# Reading a nanobody interface on the ATP synthase epsilon chain

The target is the ATP synthase epsilon chain from Negativicutes, and the binder is a nanobody; residues are numbered sequentially along each chain as shown, not by an antibody scheme.

Target sequence: MATIKLEIVSPDKVVYSADIDMLIVRSTDGELGILPHHAPLVTGLVPHAMRVKMEGTEKLVAVGGGFMEVQPEKISVLASVAELPEDIDADRAP

Starting nanobody sequence: DVQLVESGGGLVQPGGSLRLSCAASESILGIDIMAWYRQGPGEQRELVAVIFSSGRKGYADSVKGRFTISRDNAKNMVYLLMSNLRPEDTAVYYCNRGYGGPWGQGTQVTVSS

Backbone model:
Amino acid sequence: MATIKLEIVSPDKVVYSADIDMLIVRSTDGELGILPHHAPLVTGLVPHAMRVKMEGTEKLVAVGGGFMEVQPEKISVLASVAELPEDIDADRAP
Amino acid sequence: DVQLVESGGGLVQPGGSLRLSCAASESILGIDIMAWYRQGPGEQRELVAVIFSSGRKGYADSVKGRFTISRDNAKNMVYLLMSNLRPEDTAVYYCNRGYGGPWGQGTQVTVSS
């Protein structure tokens, strides 16, 4: 029932911003699942597709690496590059 | 738009130190993310260090232990203290807030014997 605010930014824009149920990321130390009220941490992220879960659905956000800070009420991600699935088709389709 | 001006670059020998500065045209107190990037010759711009409004910091593996990012919200400044510099650190260094605003001109750091 609880949610946590997620903000994913790149140098050029806010890539994604929403209240979410859970975030699954791949950090430099392995896979992490972040739920609301998670203990504070900062970690590096490897290139991967982050899994954003909300109300029984899942959205993928591709990141090319970056950093994530978790606080009890907010997750902040700074990505070197980040793409939504629909943006991936536009950027990479021949 | 927040204007960001980088300075403090120069020519330095391997093992040397430099302190880069980033002056902001507006208060950075409300800005959650400030970061340093660099772009070497023929390379893509890469994230080097990040500092969050909480004071927590992150570093790329290539610079961890050698570089320190800091921010001074009262002076609207962000710093990158670089020590034990290596030739592969040669690049133009850019300061950016996590999103929005154009890139500045950067400051050149050259590490050469």

Every structure and every verdict on binding here comes from a computational model's predictions; nothing was measured in a laboratory.

## Trial 1

Hypothetically, would S54I + R56Y, two changes in CDR2, make this binder worse at binding the target or better?

Worse, and by a wide margin in the prediction. In the starting design, the binder's S54 hydrogen-bonds to the target's E69, while R56 forms a salt bridge with E69 and rests against V42. The variant's modelled placement is too uncertain to show what replaces these contacts. A likely reason is that isoleucine and tyrosine cannot supply the positive charge that suits acidic E69. The pair was tested together, so neither change can be singled out. The starting design remains the best design so far.

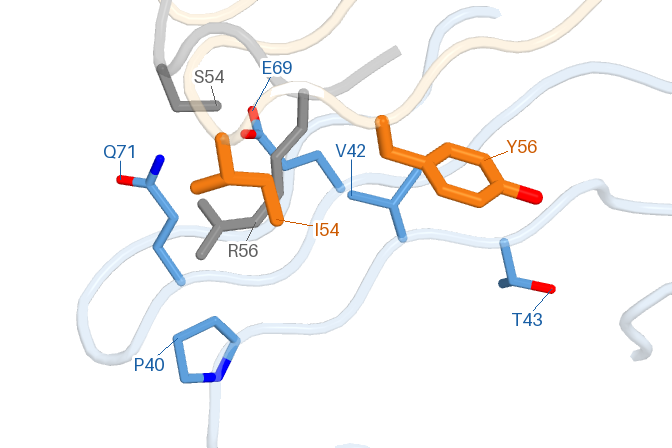
Close-up of S54I and R56Y, with old side chains gray, new ones orange, and target residues P40, V42, T43, E69 and Q71 blue. Only one of the repeated predictions is pictured each time, with dashes for its possible hydrogen bonds; only those that persist from model to model count as bonds in the text.

## Trial 2

What does G58M + G100W do to binding?

It is predicted to weaken binding greatly. G58, in CDR2, only grazes the target's F67. G100, in CDR3, matters more visibly: its backbone hydrogen-bonds with the backbone of P11. The model gives no trustworthy position for either new side chain. Both changes replace the smallest residue with a large one, so crowding is a plausible cause, though the trial cannot say at which position. Neither change is kept.

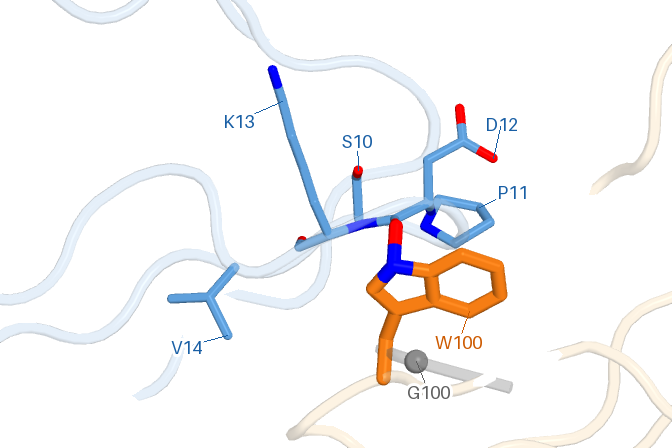
Close-up of G100W, with target residues S10, P11, D12, K13 and V14.

## Trial 3

Tag the G98E + G101E variant, with two changes in CDR3, with one of: better, worse, tie.

Tie, by the model's estimate. Before the change, G98 lightly touches the target's V9, S10, P11 and L78, and G101 lightly touches P11. Afterward, E98 sits near the target's E7, another negative charge, and E101 has no lasting contact. The nearby like charges would be expected to repel, yet no clear loss is predicted; the contacts do not explain why. The best design so far stays unchanged.

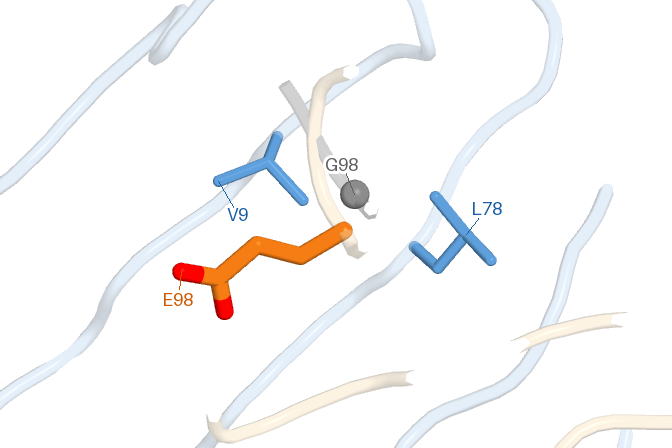
Close-up of G98E, with target residues V9 and L78.

## Trial 4

Hypothetically, would F52Y + S54R + K57S, all in CDR2, make this binder worse at binding the target or better?

Worse, with a large predicted loss. F52 lies against the target's V42, E69 and S76, S54 hydrogen-bonds to E69, and K57 makes only slight contact with V42. The variant's pose is not reliable enough to reveal their replacements. An added arginine might be expected to suit acidic E69, but charge alone evidently does not rescue this combination in the model. Which of the three changes does the harm is unresolved, and none is carried forward.

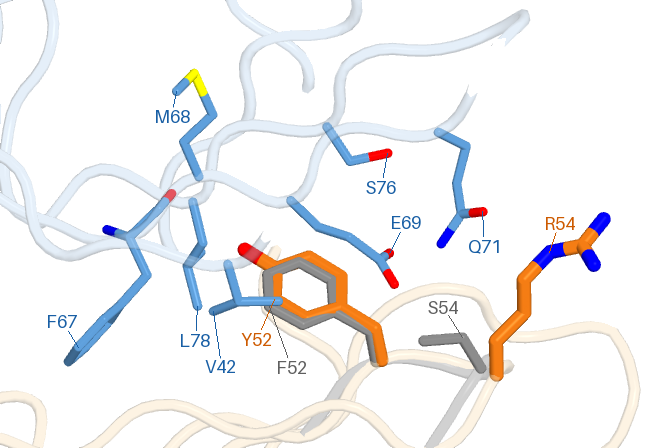
Close-up of F52Y and S54R, with target residues V42, F67, M68, E69, Q71, S76 and L78.

## Trial 5

What does L29Y + R56P + Y99K do to binding?

Nothing notable; predicted binding holds steady. Position 29, in CDR1, has no lasting target contact before or after. In CDR2, P56 keeps the contact with V42 but loses arginine's salt bridge with E69. In CDR3, Y99 lies against V9, K13 and V14; K99 keeps V9 and V14, adds a salt bridge with E7 and a backbone hydrogen bond with S10, but comes near the like-charged K74. Elsewhere, D32 loses its hydrogen bond to S76. The new salt bridge may offset the lost one. The variant is not adopted.

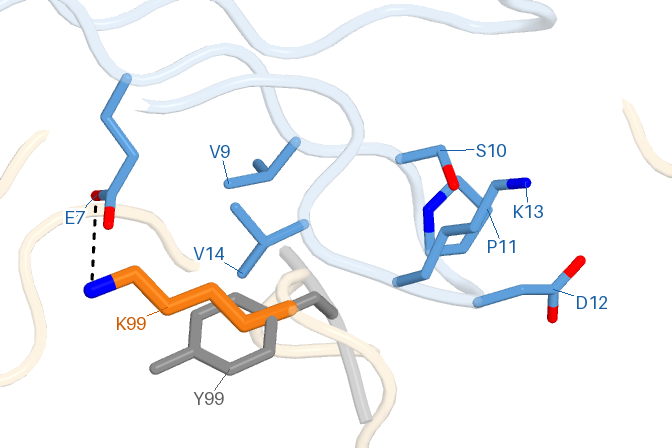
Close-up of Y99K, with target residues E7, V9, S10, P11, D12, K13 and V14.

## Trial 6

Tag the V50K variant, a single change in CDR2, with one of: better, worse, tie.

Worse, by a large predicted margin. V50 rests against the target's F67 and L78, a greasy patch that suits valine's small hydrophobic side chain. The model cannot place K50 with confidence, so its new contacts remain unknown. The probable problem is a positive charge put where the binder had a nonpolar side chain. Because this change stands alone, the predicted loss belongs to it. V50 stays.

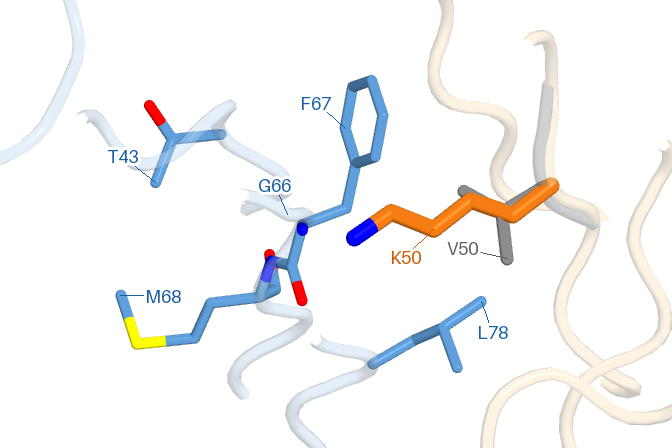
Close-up of V50K, the variant laid onto the earlier design's pose, with target residues T43, G66, F67, M68 and L78.

## Trial 7

Hypothetically, would F52Y + G100P + G101Y make this binder worse at binding the target or better?

Worse, according to the prediction. In CDR2, Y52 still touches V42 and E69, and its side chain gains hydrogen bonds to the backbones of F67 and S76. In CDR3, P100 loses glycine's backbone hydrogen bond with P11, and Y101 makes no lasting contact. Other contacts shift too: D32 loses its salt bridge with K74, and Y99 leaves V9 and V14. The lost contacts may outweigh tyrosine's new bonds, but the three changes cannot be separated. The best design so far is unaltered.

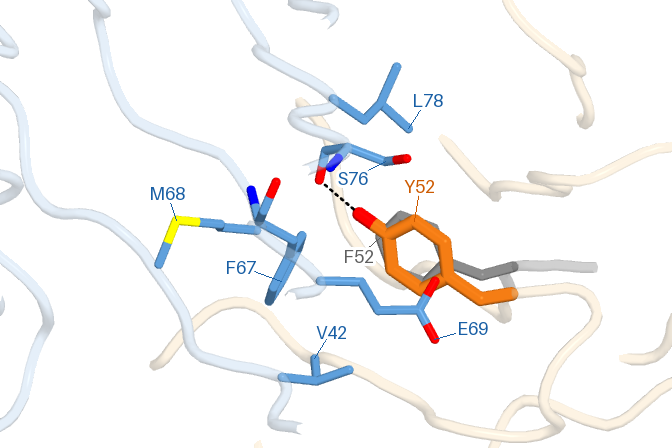
Close-up of F52Y, with target residues V42, F67, M68, E69, S76 and L78.

## Trial 8

What does R56Y + Y99E do to binding?

It weakens binding, the model predicts. The CDR2 change removes the arginine that pairs with E69 and touches V42. The CDR3 change replaces a tyrosine lying against V9, K13 and V14. Neither new side chain has a dependable modelled position. Losing the positive charge opposite E69 is a reasonable suspect, but the Y99E change came with it and may share the blame. Both are set aside.

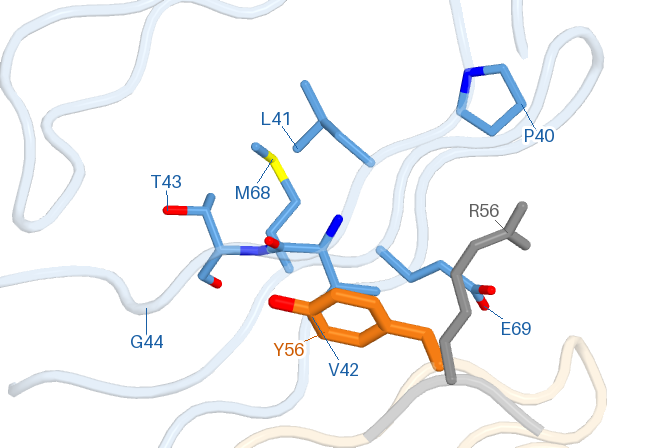
Close-up of R56Y, the variant laid onto the earlier design's pose, with target residues P40, L41, V42, T43, G44, M68 and E69.

## Trial 9

Tag the G58V + Y59F + G101S variant with one of: better, worse, tie.

Worse, in the model's judgment. The two CDR2 residues, G58 and Y59, each have only slight contact with F67, and G101 in CDR3 has only slight contact with P11. The new contacts cannot be read because the predicted pose is uncertain. With such weak starting contacts and three changes at once, the interface offers no clear explanation. The best design so far keeps all three original residues.

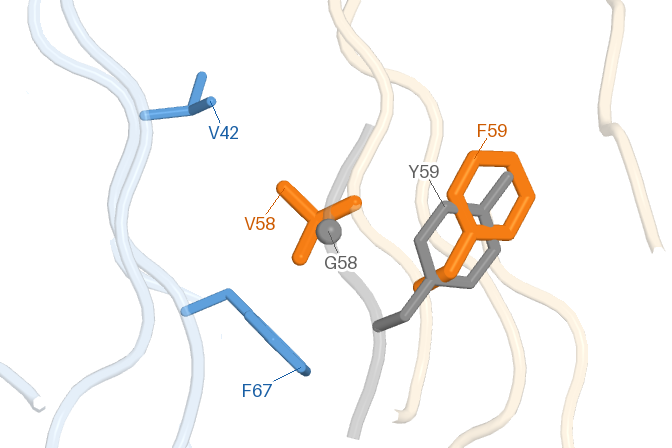
Close-up of G58V and Y59F, with target residues V42 and F67.

## Trial 10

Hypothetically, would Y99G, a single change in CDR3, make this binder worse at binding the target or better?

Better, the prediction says. Y99 spreads over V9, K13 and V14, and glycine gives up all of that side-chain contact. In return, the backbone of G99 hydrogen-bonds with the backbone of S10, and the neighboring N96 now rests against P11. Glycine's small size may let the loop settle closer to this strand. Y99G is carried forward, making this the best design so far.

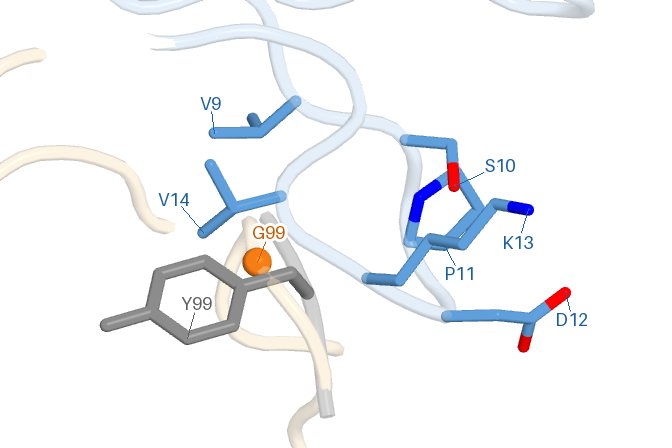
Close-up of Y99G, with target residues V9, S10, P11, D12, K13 and V14.

## Trial 11

What does Y59L, a single change in CDR2, do to binding?

Nothing notable; the model expects binding to hold steady. Both the old tyrosine and the new leucine only brush the target's F67. Swapping an aromatic side chain for a smaller nonpolar one leaves that minor contact in place, which fits the even result. The variant is not adopted, so Y59 remains.

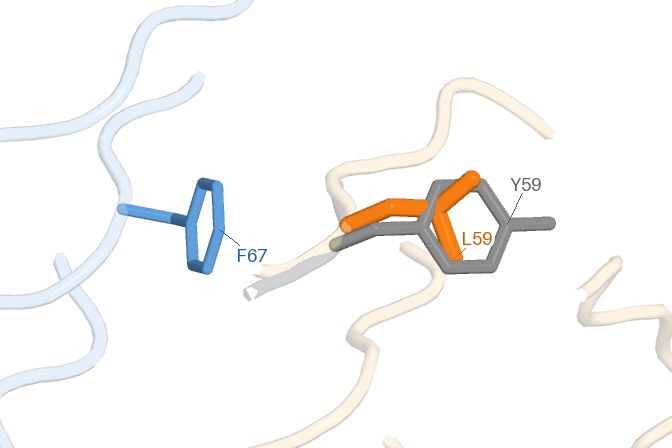
Close-up of Y59L, with target residue F67.

## Trial 12

Tag the D32G + Y59E + G99I variant with one of: better, worse, tie.

Worse, with a large predicted drop. In CDR1, D32 has a salt bridge with K74 and a hydrogen bond to S76, though it also sits near the like-charged E69; G32 has no lasting target contact. In CDR2, E59 keeps only the slight touch on F67. In CDR3, I99 gains contact with V9 but loses G99's backbone bond with S10. Glycine has no side chain to replace D32's polar contacts, a likely part of the loss, but the changes are not separated. None is kept.

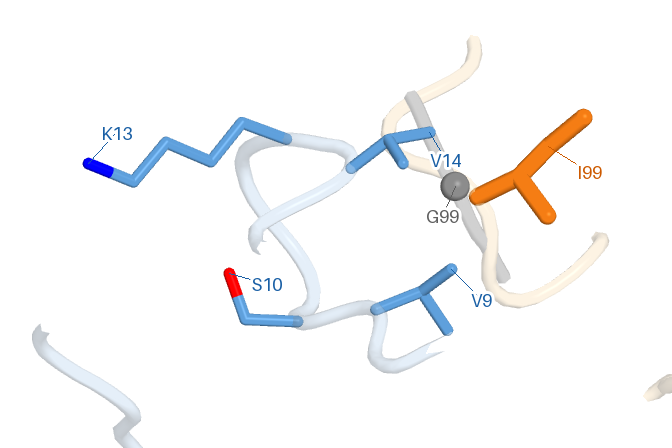
Close-up of G99I, with target residues V9, S10, K13 and V14.

## Trial 13

Hypothetically, would S54A + G98S make this binder worse at binding the target or better?

Worse, by the model's reckoning. In CDR2, A54 loses serine's hydrogen bond to E69 and keeps only light contact with E69 and Q71. In CDR3, S98 rests more firmly against V9 than G98 did. Alanine has no polar group on its side chain to replace the lost bond, which may explain the decline, although G98S could also contribute. The best design so far retains S54 and G98.

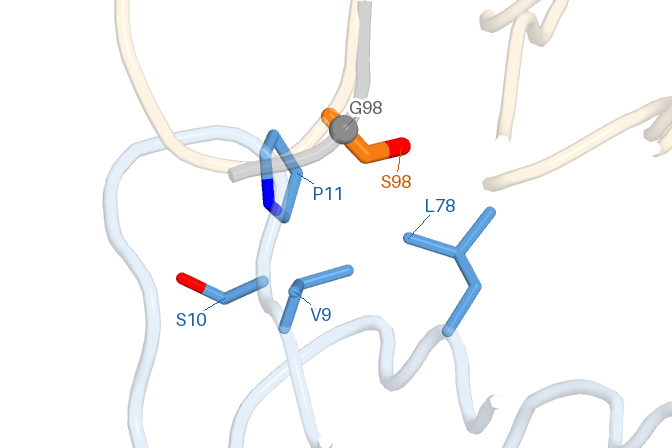
Close-up of G98S, with target residues V9, S10, P11 and L78.

## Trial 14

What does G99F, a single change in CDR3, do to binding?

It is predicted to weaken binding severely. F99 lies against V9, K13 and V14, the same target residues that Y99 touched in the starting design, but the backbone hydrogen bond between G99 and S10 disappears. More side-chain contact does not mean better predicted binding here. Phenylalanine's bulk may be what costs the backbone contact. G99 stays.

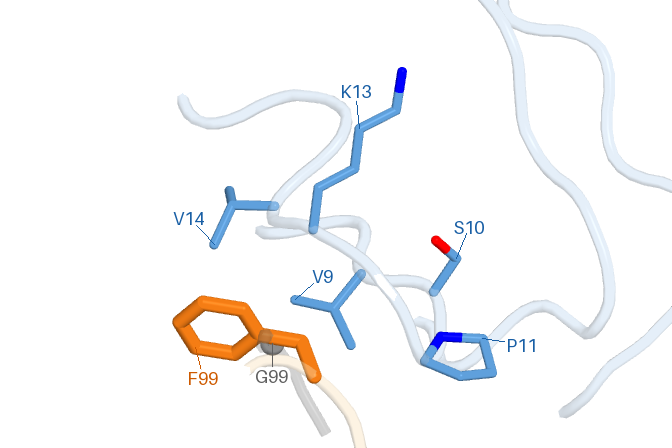
Close-up of G99F, with target residues V9, S10, P11, K13 and V14.

## Trial 15

Tag the F52L variant, a single change in CDR2, with one of: better, worse, tie.

Worse, and the predicted loss is large. F52 rests against V42 and E69 in the best design so far. The position of L52 cannot be modelled reliably, so its contacts are unknown. Leucine is also nonpolar, so hydrophobicity alone does not seem to be enough; phenylalanine's larger, aromatic side chain may matter. The change stands alone, making this a clear computed preference for F52 over leucine.

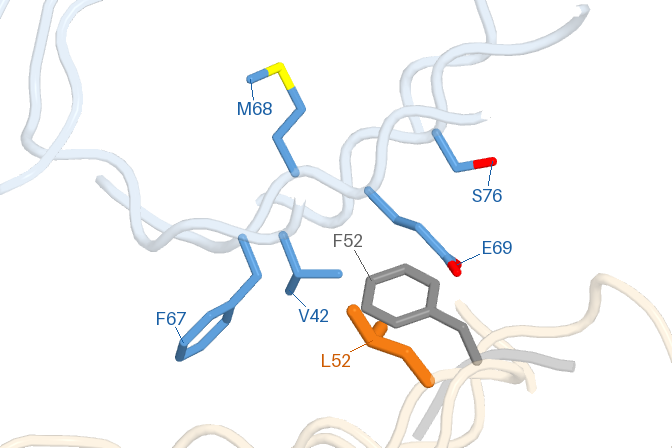
Close-up of F52L, with target residues V42, F67, M68, E69 and S76.

## Trial 16

Hypothetically, would I33F + G100N make this binder worse at binding the target or better?

Worse, by a wide predicted margin. In CDR1, F33 keeps isoleucine's contact with L78 and adds V9. In CDR3, N100 even preserves the backbone hydrogen bond with P11, and G99 gains one with K13. Yet D32 loses its hydrogen bond to S76 as it moves away from E69. The larger side chains may disturb the surrounding fit, but the pair leaves the source open. Neither is adopted.

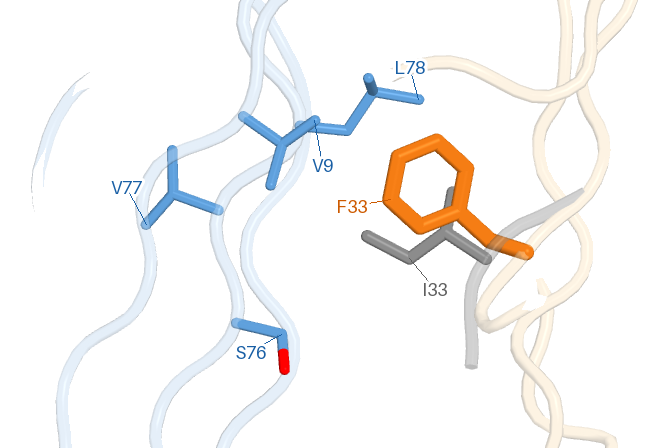
Close-up of I33F, with target residues V9, S76, V77 and L78.

## Trial 17

What does I33H + S54Y + G99E do to binding?

It weakens binding greatly, in the model's view. H33 still touches L78, but Y54 trades serine's hydrogen bond to E69 for contact with Q71. E99 touches V9 and V14 and keeps the backbone bond with S10, while its negative charge sits near E7. G100 gains a backbone bond with D12, and D32 loses its bond to S76. Repulsion between E99 and E7 may contribute, but three changes share the result. All are dropped.

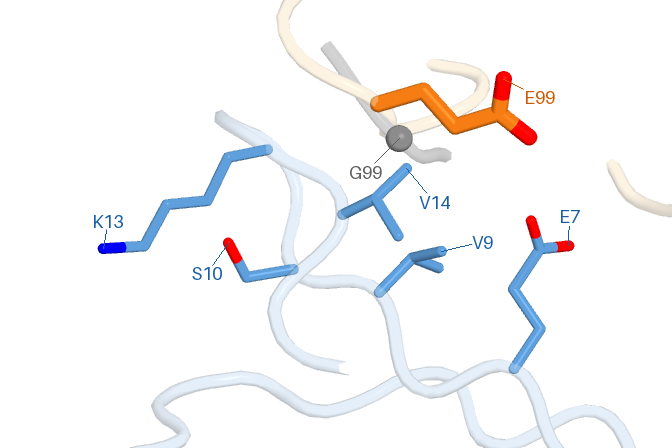
Close-up of G99E, with target residues E7, V9, S10, K13 and V14.

## Trial 18

Tag the D32N + N96I variant with one of: better, worse, tie.

Better, the model predicts. In CDR1, N32 keeps the hydrogen bond to S76. It gives up D32's salt bridge with K74, but also removes the negative charge near E69. In CDR3, both N96 and I96 rest against P11. Relief from the repulsion at E69 may help, though the two changes are not tested apart. Both are carried forward in the new best design so far.

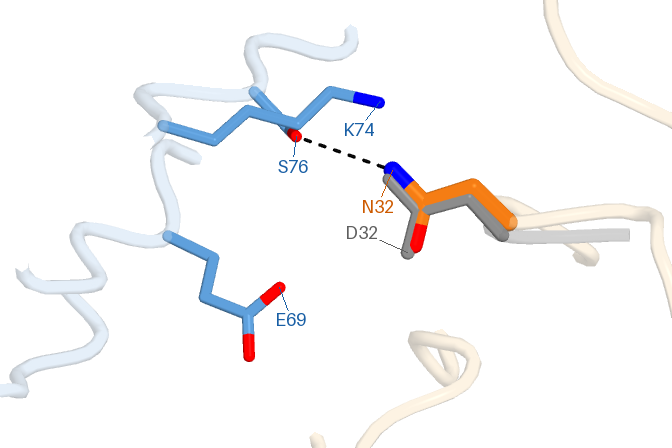
Close-up of D32N, with target residues E69, K74 and S76.

## Trial 19

Hypothetically, would M34L + K57F + Y59M make this binder worse at binding the target or better?

Better, according to the prediction. Position 34, in CDR1, has no lasting target contact before or after. In CDR2, position 57 still only skims V42, and position 59 still only skims F67. R56 no longer rests against E69, though their salt bridge remains. These contacts do not explain the gain, and no single change can claim it. All three are carried forward.

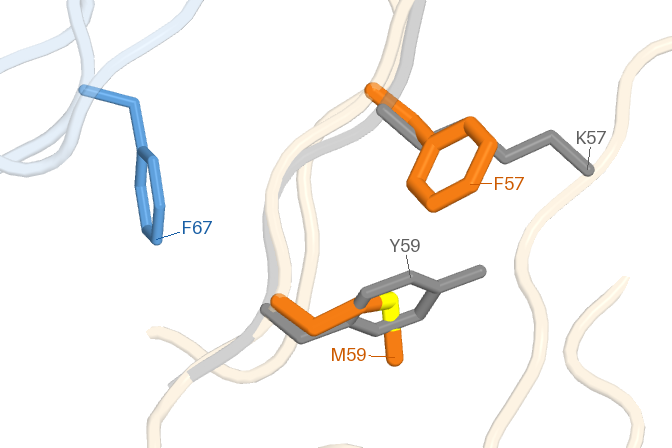
Close-up of K57F and Y59M, with target residue F67.

The best design overall is this last variant, predicted to bind far better than the starting design. It carries D32N, M34L, K57F, Y59M, N96I and Y99G.

Final nanobody sequence: DVQLVESGGGLVQPGGSLRLSCAASESILGINILAWYRQGPGEQRELVAVIFSSGRFGMADSVKGRFTISRDNAKNMVYLLMSNLRPEDTAVYYCIRGGGGPWGQGTQVTVSS

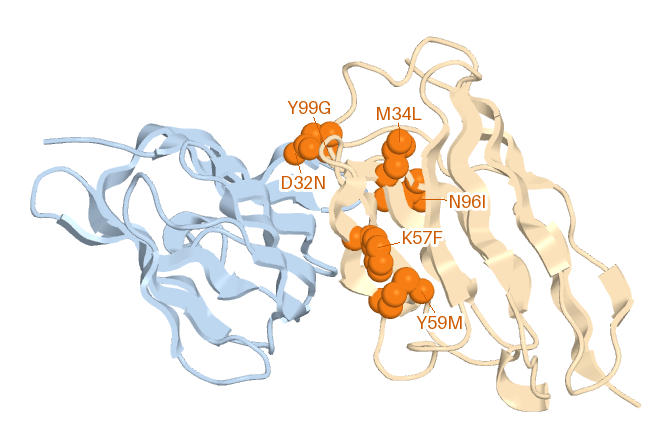
The whole final complex, with the target pale blue, the binder pale orange, and side chains that differ from the start shown as orange spheres.

## What this target wants from a binder

The predictions favor a nonpolar center. V50 rests against F67 and L78, and lysine there is costly even as a lone change. F52 covers V42, E69 and S76; leucine alone fails, and tyrosine appears only in losing combinations. I33 touches L78, while its phenylalanine and histidine variants lose only in company with other changes.

Around acidic E69, the favored partners are a small polar S54 and a positively charged R56. Every replacement tried at S54 is in a losing combination. Tyrosine at R56 also loses in combinations, but proline ties alongside other changes, so arginine looks useful rather than proven essential. At position 32, asparagine keeps the bond to S76 without adding negative charge near E69; its predicted benefit is shared with N96I.

Along S10 and P11, the CDR3 backbone does much of the work. Glycine at 99 beats tyrosine and phenylalanine in single-change comparisons, so filling this spot with a bulky aromatic is best avoided. Glycine at 100 is also favored, though its replacements were never tested alone. Nearby, I96 offers P11 a nonpolar partner.

Positions 57 and 59 touch the target only lightly and seem more tolerant: leucine at 59 ties alone, and K57F and Y59M belong to a winning set. The broad lesson is to match the character of each patch and protect the backbone bonds, rather than simply add bulk or contacts.